Student: Which surface does this nanobody cover on its target, a nuclear transport factor 2 family protein?

Target: MIKENDVVKWMEEFRNAWVNKDKDRVLSLFSETKNYYERPFKSATTKEEIQSYWNDIDNLTDITLDYEIYAIENDVACIHWVNKYTYQEKRYHLDGVFMIKFDEFKNCIEFRQWWFME

Starting nanobody: QVQLVESGGGSVQAGGSLRLSCAASGQTHLLYAVGWFRQAPGKEREGVAALNTDYGTTYYADSVKGRFTVSLDNAKNTVYLQMNSLKPEDTALYYCAATVTARYIDDIFGGMSYWGQGTQVTVSA

A model of the two together, with the target as the first chain:
């Protein structure tokens, strides 16, 4: 059963990968992921599809990711996050929610998010 | 990966019409936006027409509004640019472009990740 500390460990690795633009670390976090939702309706189901969302991270600067865990239920974590970065000289500010489902080995098997851009 | 191949370019006299096609292949079910850009000699590449693949909303540069129409055939994974009332200033290399991400797009023409090779459109006076 997933505990808060397990979620914090996963989220800290994810946050550090974002901040450091570490695409390989991101992909390793999703190595067991069966469904990855960058946005509602369409799921990436292969490593290559998931990777496609991360190819442009090298073009970002000044990246921050802040988060808080709202709930953990039935191995699903509900997480509020705020992501900020600069792309093509414009500052982006995203506010959203992850729902992350973990397996018994604490790997992400389903990754869902909903977010808005300010 | 997504691959984009343009076709339908050519030469036409002012006032004429052309229809450009862009065949998309690969991971096309993840596309968020597709569109057309152009680059005239000595100018920077500019957005021409685009659409959001989730909702079908279309966007046009002011210079082409009312003359150009972008559309998508989901069954064929093909995006079209119908160009009517062509002018010599429409002469350019036209590119098809697409992206899977919405994270950089508060302007549909920004953040395109995949690009075709381009097809030449030449409009003579």
């Amino acid at each position: 059963m997933i505990k808060e500390n397990d979620v914090v460990k996963w989220m800290e690795e994810f946050r550090n990968a974002w901040v450091n633009k570490d695409k390989d670390r991101v992909l390793s976090l999703f190595s067991e992921t069966k469904n990855y939702y960058e946005r509602p309706f369409k799921s990436a189901t292969t490593k290559e599809e998931i990777q496609s969302y991360w190819n442009d991270i090298d073009n970002l600067t000044d990246i921050t990711l802040d988060y808080e865990i709202y709930a953990i239920e039935n191995d699903v974590a509900c997480i509020h996050w705020v992501n900020k970065y600069t792309y093509q000289e414009k500052r982006y500010h995203l506010d959203g929610v992850f729902m992350i489902k973990f397996d018994e080995f604490k790997n992400c098997i389903e990754f869902r998010q909903w977010w808005f851009m300010e | 990966q997504v691959q984009l191949v343009e076709s339908g370019g050519g030469s036409v006299q002012a006032g004429g019409s052309l229809r450009l096609s862009c065949a998309a292949s690969g991971q096309t079910h993840l596309l968020y936006a597709v569109g057309w850009f152009r680059q005239a000699p000595g100018k920077e590449r500019e957005g021409v027409a685009a659409l959001n693949t989730d909702y079908g909303t279309t966007y046009y540069a002011d210079s082409v509004k009312g003359r150009f129409t972008v559309s998508l055939d989901n069954a064929k994974n093909t995006v079209y640019l119908q160009m009517n009332s062509l002018k010599p200033e429409d002469t350019a290399l036209y590119y098809c472009a697409a992206t899977v991400t919405a994270r950089y797009i508060d302007d549909i023409f920004g953040g395109m990740s995949y690009w075709g090779q381009g097809t030449q459109v030449t409009v003579s006076a």

Tutor: Numbering each chain sequentially, it covers a target loop bearing E38, R39 and K42, a helical stretch including E49, S52 and Y53, and strands rich in aromatics, such as Y85, Y92 and W115. Every structure and binding outcome here comes from computation, not experiment.

Student: What does V100→I do in the binder's CDR3?

Tutor: It is expected to enhance affinity. Like valine, isoleucine touches target Y53 and makes a backbone hydrogen bond to R39, but it also reaches S52, so its extra carbon probably improves the fit against the helix. Binder Q27 also gains a hydrogen bond to target S52. I100 carries forward.

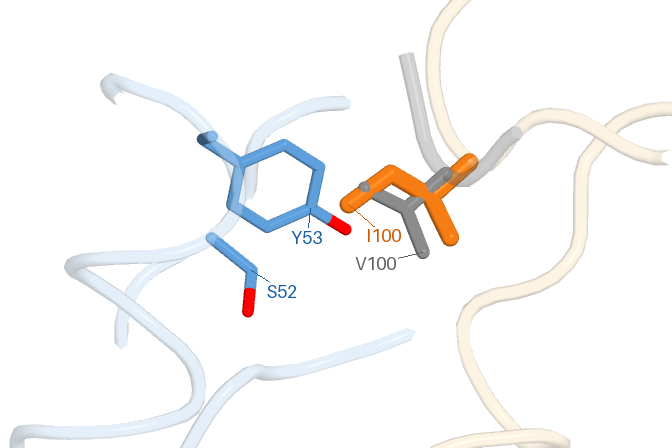
V100→I beside target S52 and Y53, with the old side chain gray, the new one orange and target residues blue. Throughout, dashed lines are the polar contacts of just the one model drawn; the text follows the consensus of the predictions, so the two can differ.

Student: And H29→N/D106→Y, in CDR1 and CDR3?

Tutor: That should reduce affinity relative to the best design so far, the predictions say. Asparagine loses histidine's hydrogen bond to target E49, while tyrosine rests against target K90 and Y92 without aspartate's salt bridge to K90. Either loss could matter.

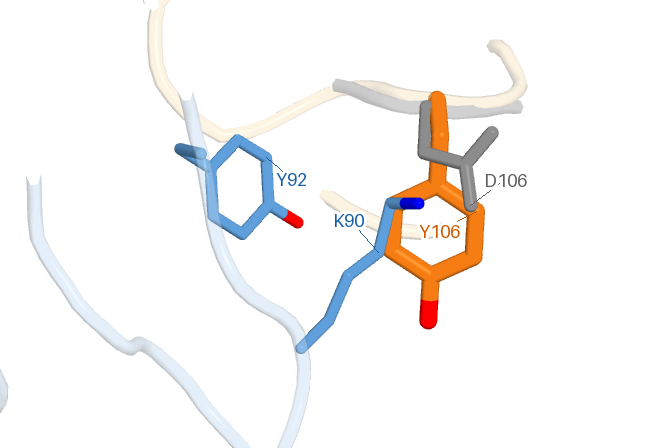
D106→Y with target K90 and Y92.

Student: What about Y32→S/A102→G, in the same loops?

Tutor: A large reduction in affinity is expected. Binder Y32 lies against target R39, and A102 against target W115. Both mutations remove packing surface, but the variant cannot be placed reliably, so its contacts are unknown.

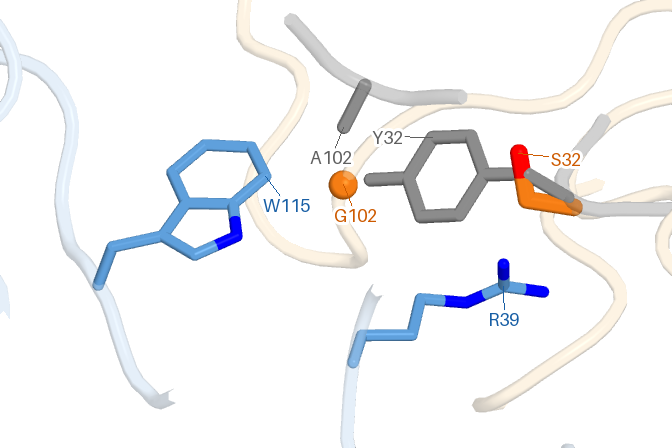
Y32→S/A102→G laid onto the earlier design's pose, with target R39 and W115.

Student: How does R103→H/I105→T in CDR3 fare?

Tutor: This pair is expected to enhance affinity. Histidine gives up arginine's salt bridge to target E38 and contacts with N83, L94 and Q113, but hydrogen-bonds to E38 and reaches W18 while staying against W115. Where isoleucine only grazes the target, threonine meets Y87 and hydrogen-bonds to Y92. Compact polar groups may suit these aromatic surroundings, though neither mutation can take sole credit. Both are kept.

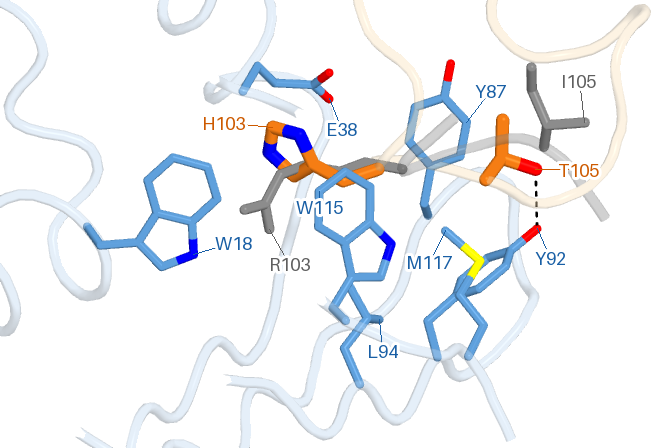
R103→H/I105→T among target W18, E38, Y87, Y92 and W115.

Student: Then H103→M/T105→I?

Tutor: Expected affinity falls. Methionine touches target L94 but loses W18 and the side-chain hydrogen bond to E38, and isoleucine forfeits threonine's bond to target Y92. This again suggests that polar groups help here.

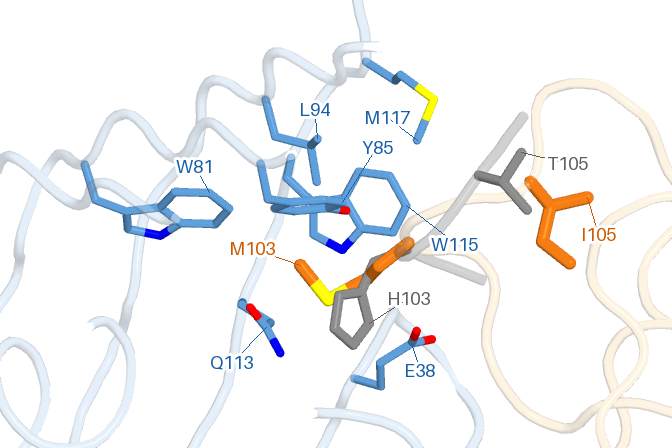
H103→M/T105→I near target E38, L94, W115 and M117.

Student: What happens with L30→D in CDR1?

Tutor: It is expected to reduce affinity sharply. Leucine nestles among target K42, A44, E49 and Y53. Aspartate hydrogen-bonds to Y53 but drops the other three, and binder D54 loses its salt bridge to target K42. A negative charge near E49 is probably a poor substitute for nonpolar packing.

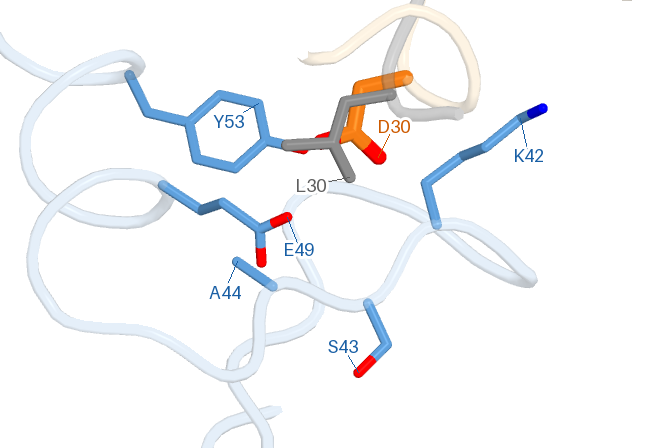
L30→D with target K42, A44, E49 and Y53.

Student: And L30→K/I100→L?

Tutor: Predicted affinity drops steeply, and no dependable pose emerges. Lysine puts a charge where leucine meets target A44 and Y53, and moving the branch at binder position 100 may spoil the fit against target S52, but there are no contacts to confirm either idea.

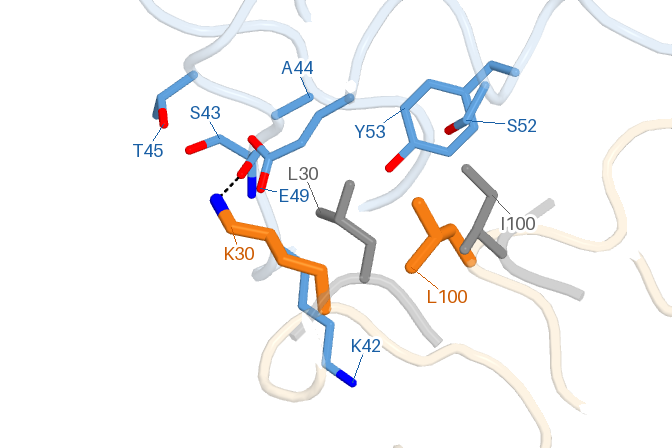
L30→K/I100→L near target K42, A44, E49, S52 and Y53.

Student: What does I100→T do alone?

Tutor: That is expected to reduce affinity greatly. Threonine still touches target Y53 but loses S52 and the backbone hydrogen bond to R39, and binder A102 and H103 lose their respective links to target E38 and W18. Isoleucine's nonpolar bulk may help position the rest of CDR3.

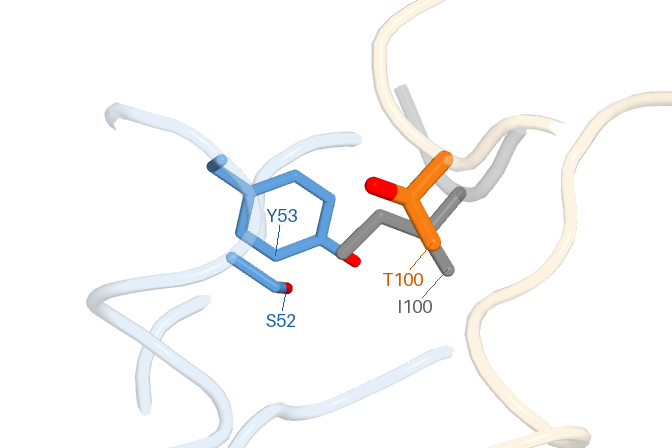
I100→T beside target S52 and Y53.

Student: How about D106→L?

Tutor: Reduced affinity is expected. Leucine keeps contact with target M117 and adds Y92, but cannot form the salt bridge to K90. As with tyrosine earlier, added packing apparently fails to replace the charge pair.

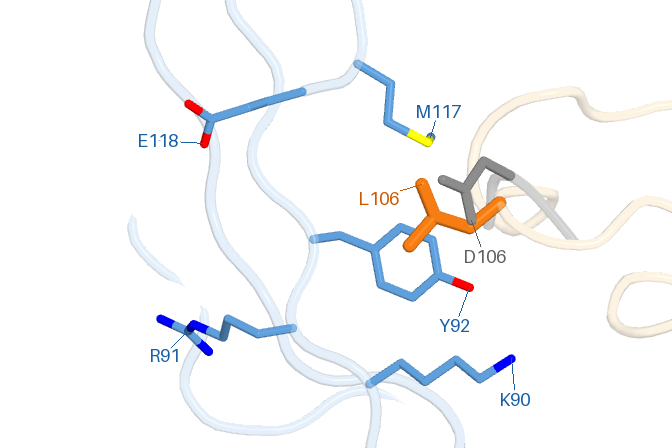
D106→L with target K90, Y92 and M117.

Student: What comes of H29→E/I100→Q?

Tutor: Together they are expected to reduce affinity substantially. Glutamate loses the hydrogen bond to target E49, which may repel it. Glutamine stays against target S52 and Y53, even bonding to the S52 backbone, but loses the backbone link to R39.

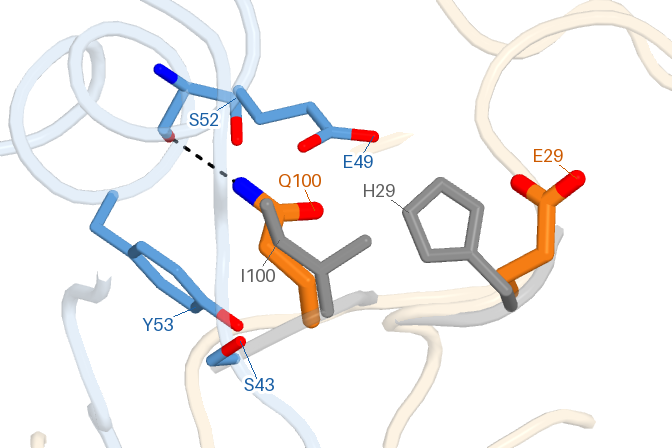
H29→E/I100→Q near target E49, S52 and Y53.

Student: And L31→Q in CDR1?

Tutor: The expected result is much weaker affinity, with no trustworthy placement. Leucine bonds to target R39 and K42 through its backbone, which glutamine shares, so those contacts do not explain the result.

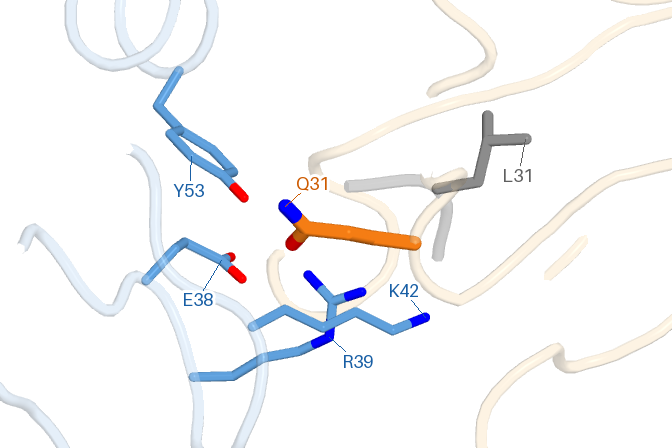
L31→Q laid onto the earlier design's pose, with target E38, R39, K42 and Y53.

Student: What about H29→K/I100→T?

Tutor: This variant is expected to reduce affinity markedly. Lysine replaces the hydrogen bond to target E49 with a salt bridge, while threonine again loses target S52 and R39. I100→T is very costly alone, so lysine's own effect is unclear.

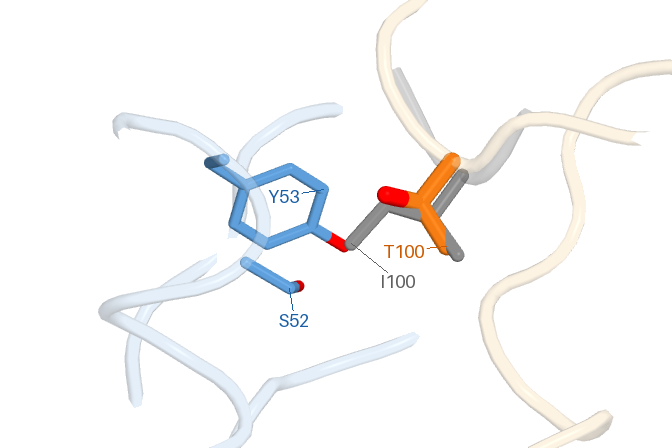
I100→T in this variant, with target S52 and Y53.

Student: How does D54→G/D106→I, in CDR2 and CDR3, turn out?

Tutor: A heavy loss of affinity is predicted, and the pose is uncertain. Binder D54 forms salt bridges with target R39 and K42, and D106 with target K90. Neither replacement is charged, which plausibly explains the loss.

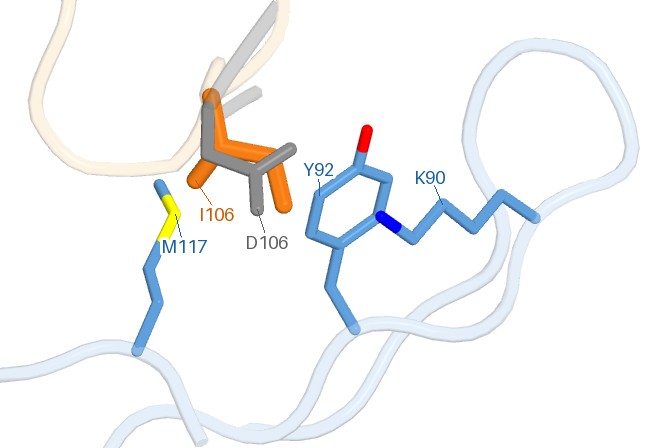
D106→I laid onto the earlier design's pose, with target K90, Y92 and M117.

Student: And Q27→Y/T53→V, in CDR1 and CDR2?

Tutor: They are expected to enhance affinity. Glutamine touches target E49 and hydrogen-bonds to S52, whereas tyrosine spreads across E48, E49 and S52. Binder position 53 only brushes target K42 before and after. The ring's broader contact is a plausible reason, but no variant separates the mutations. Both join the best design so far.

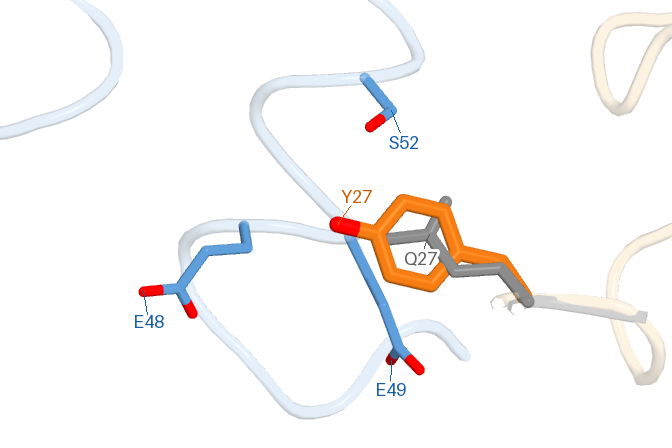
Q27→Y beside target E48, E49 and S52.

Student: What does Y27→R do?

Tutor: Expect it to reduce affinity strongly. Arginine forms a salt bridge with target E49 but leaves E48 and S52. Covering this helix seems to matter more than matching its charge.

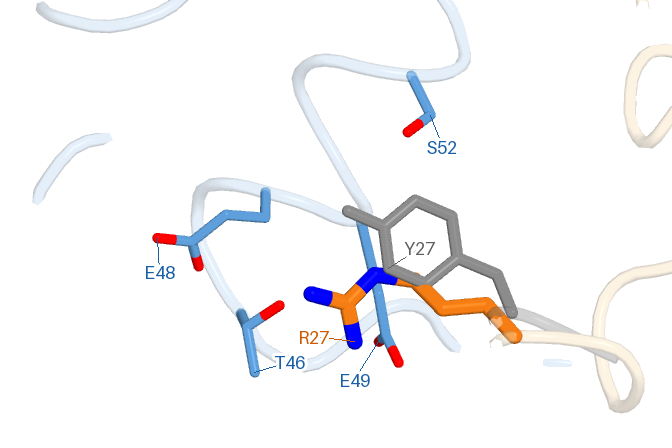
Y27→R with target T46, E48, E49 and S52.

Student: And Y104→R/D106→G in CDR3?

Tutor: Modelled affinity is far lower. Tyrosine fits against target W18, D56 and L60 and hydrogen-bonds to the backbone of Y53 and I57. Arginine trades that network for a salt bridge to target D56 and contact with Y87, while glycine abandons the bridge to K90. Both losses may contribute.

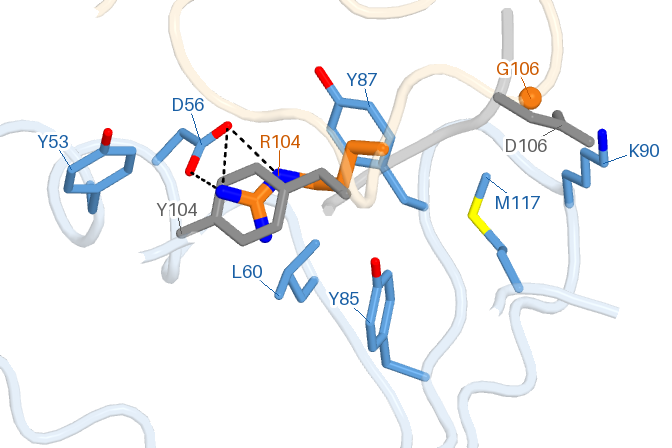
Y104→R/D106→G among target Y53, D56, L60, Y87 and K90.

Student: Which design is best overall?

Tutor: The one carrying Q27→Y/T53→V/V100→I/R103→H/I105→T, which together are expected to enhance affinity greatly over the start. Its interface is predicted with confidence.

Final nanobody: QVQLVESGGGSVQAGGSLRLSCAASGYTHLLYAVGWFRQAPGKEREGVAALNVDYGTTYYADSVKGRFTVSLDNAKNTVYLQMNSLKPEDTALYYCAATITAHYTDDIFGGMSYWGQGTQVTVSA

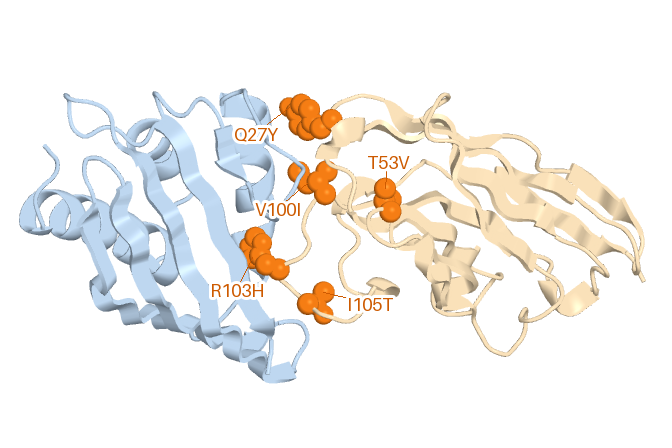
The final complex, with the target pale blue, the binder pale orange and side chains that differ from the start as orange spheres.

Student: So what does this target want from a binder?

Tutor: Along the target's helical stretch, the predictions favor packing from an aromatic ring at binder position 27, leucine at 30 and isoleucine at 100. Among the target's aromatics, they favor binder H103, Y104 and T105, which combine packing with hydrogen bonds. They also favor aspartates at binder positions 54 and 106, facing the target's R39, K42 and K90, and keeping binder H29, L31, Y32 and A102. Several of these preferences rest only on paired mutations. The predictions disfavor charge at 30, polar side chains at 31 or 100, losing the acid at 106, and trading a well-packed tyrosine for an arginine salt bridge.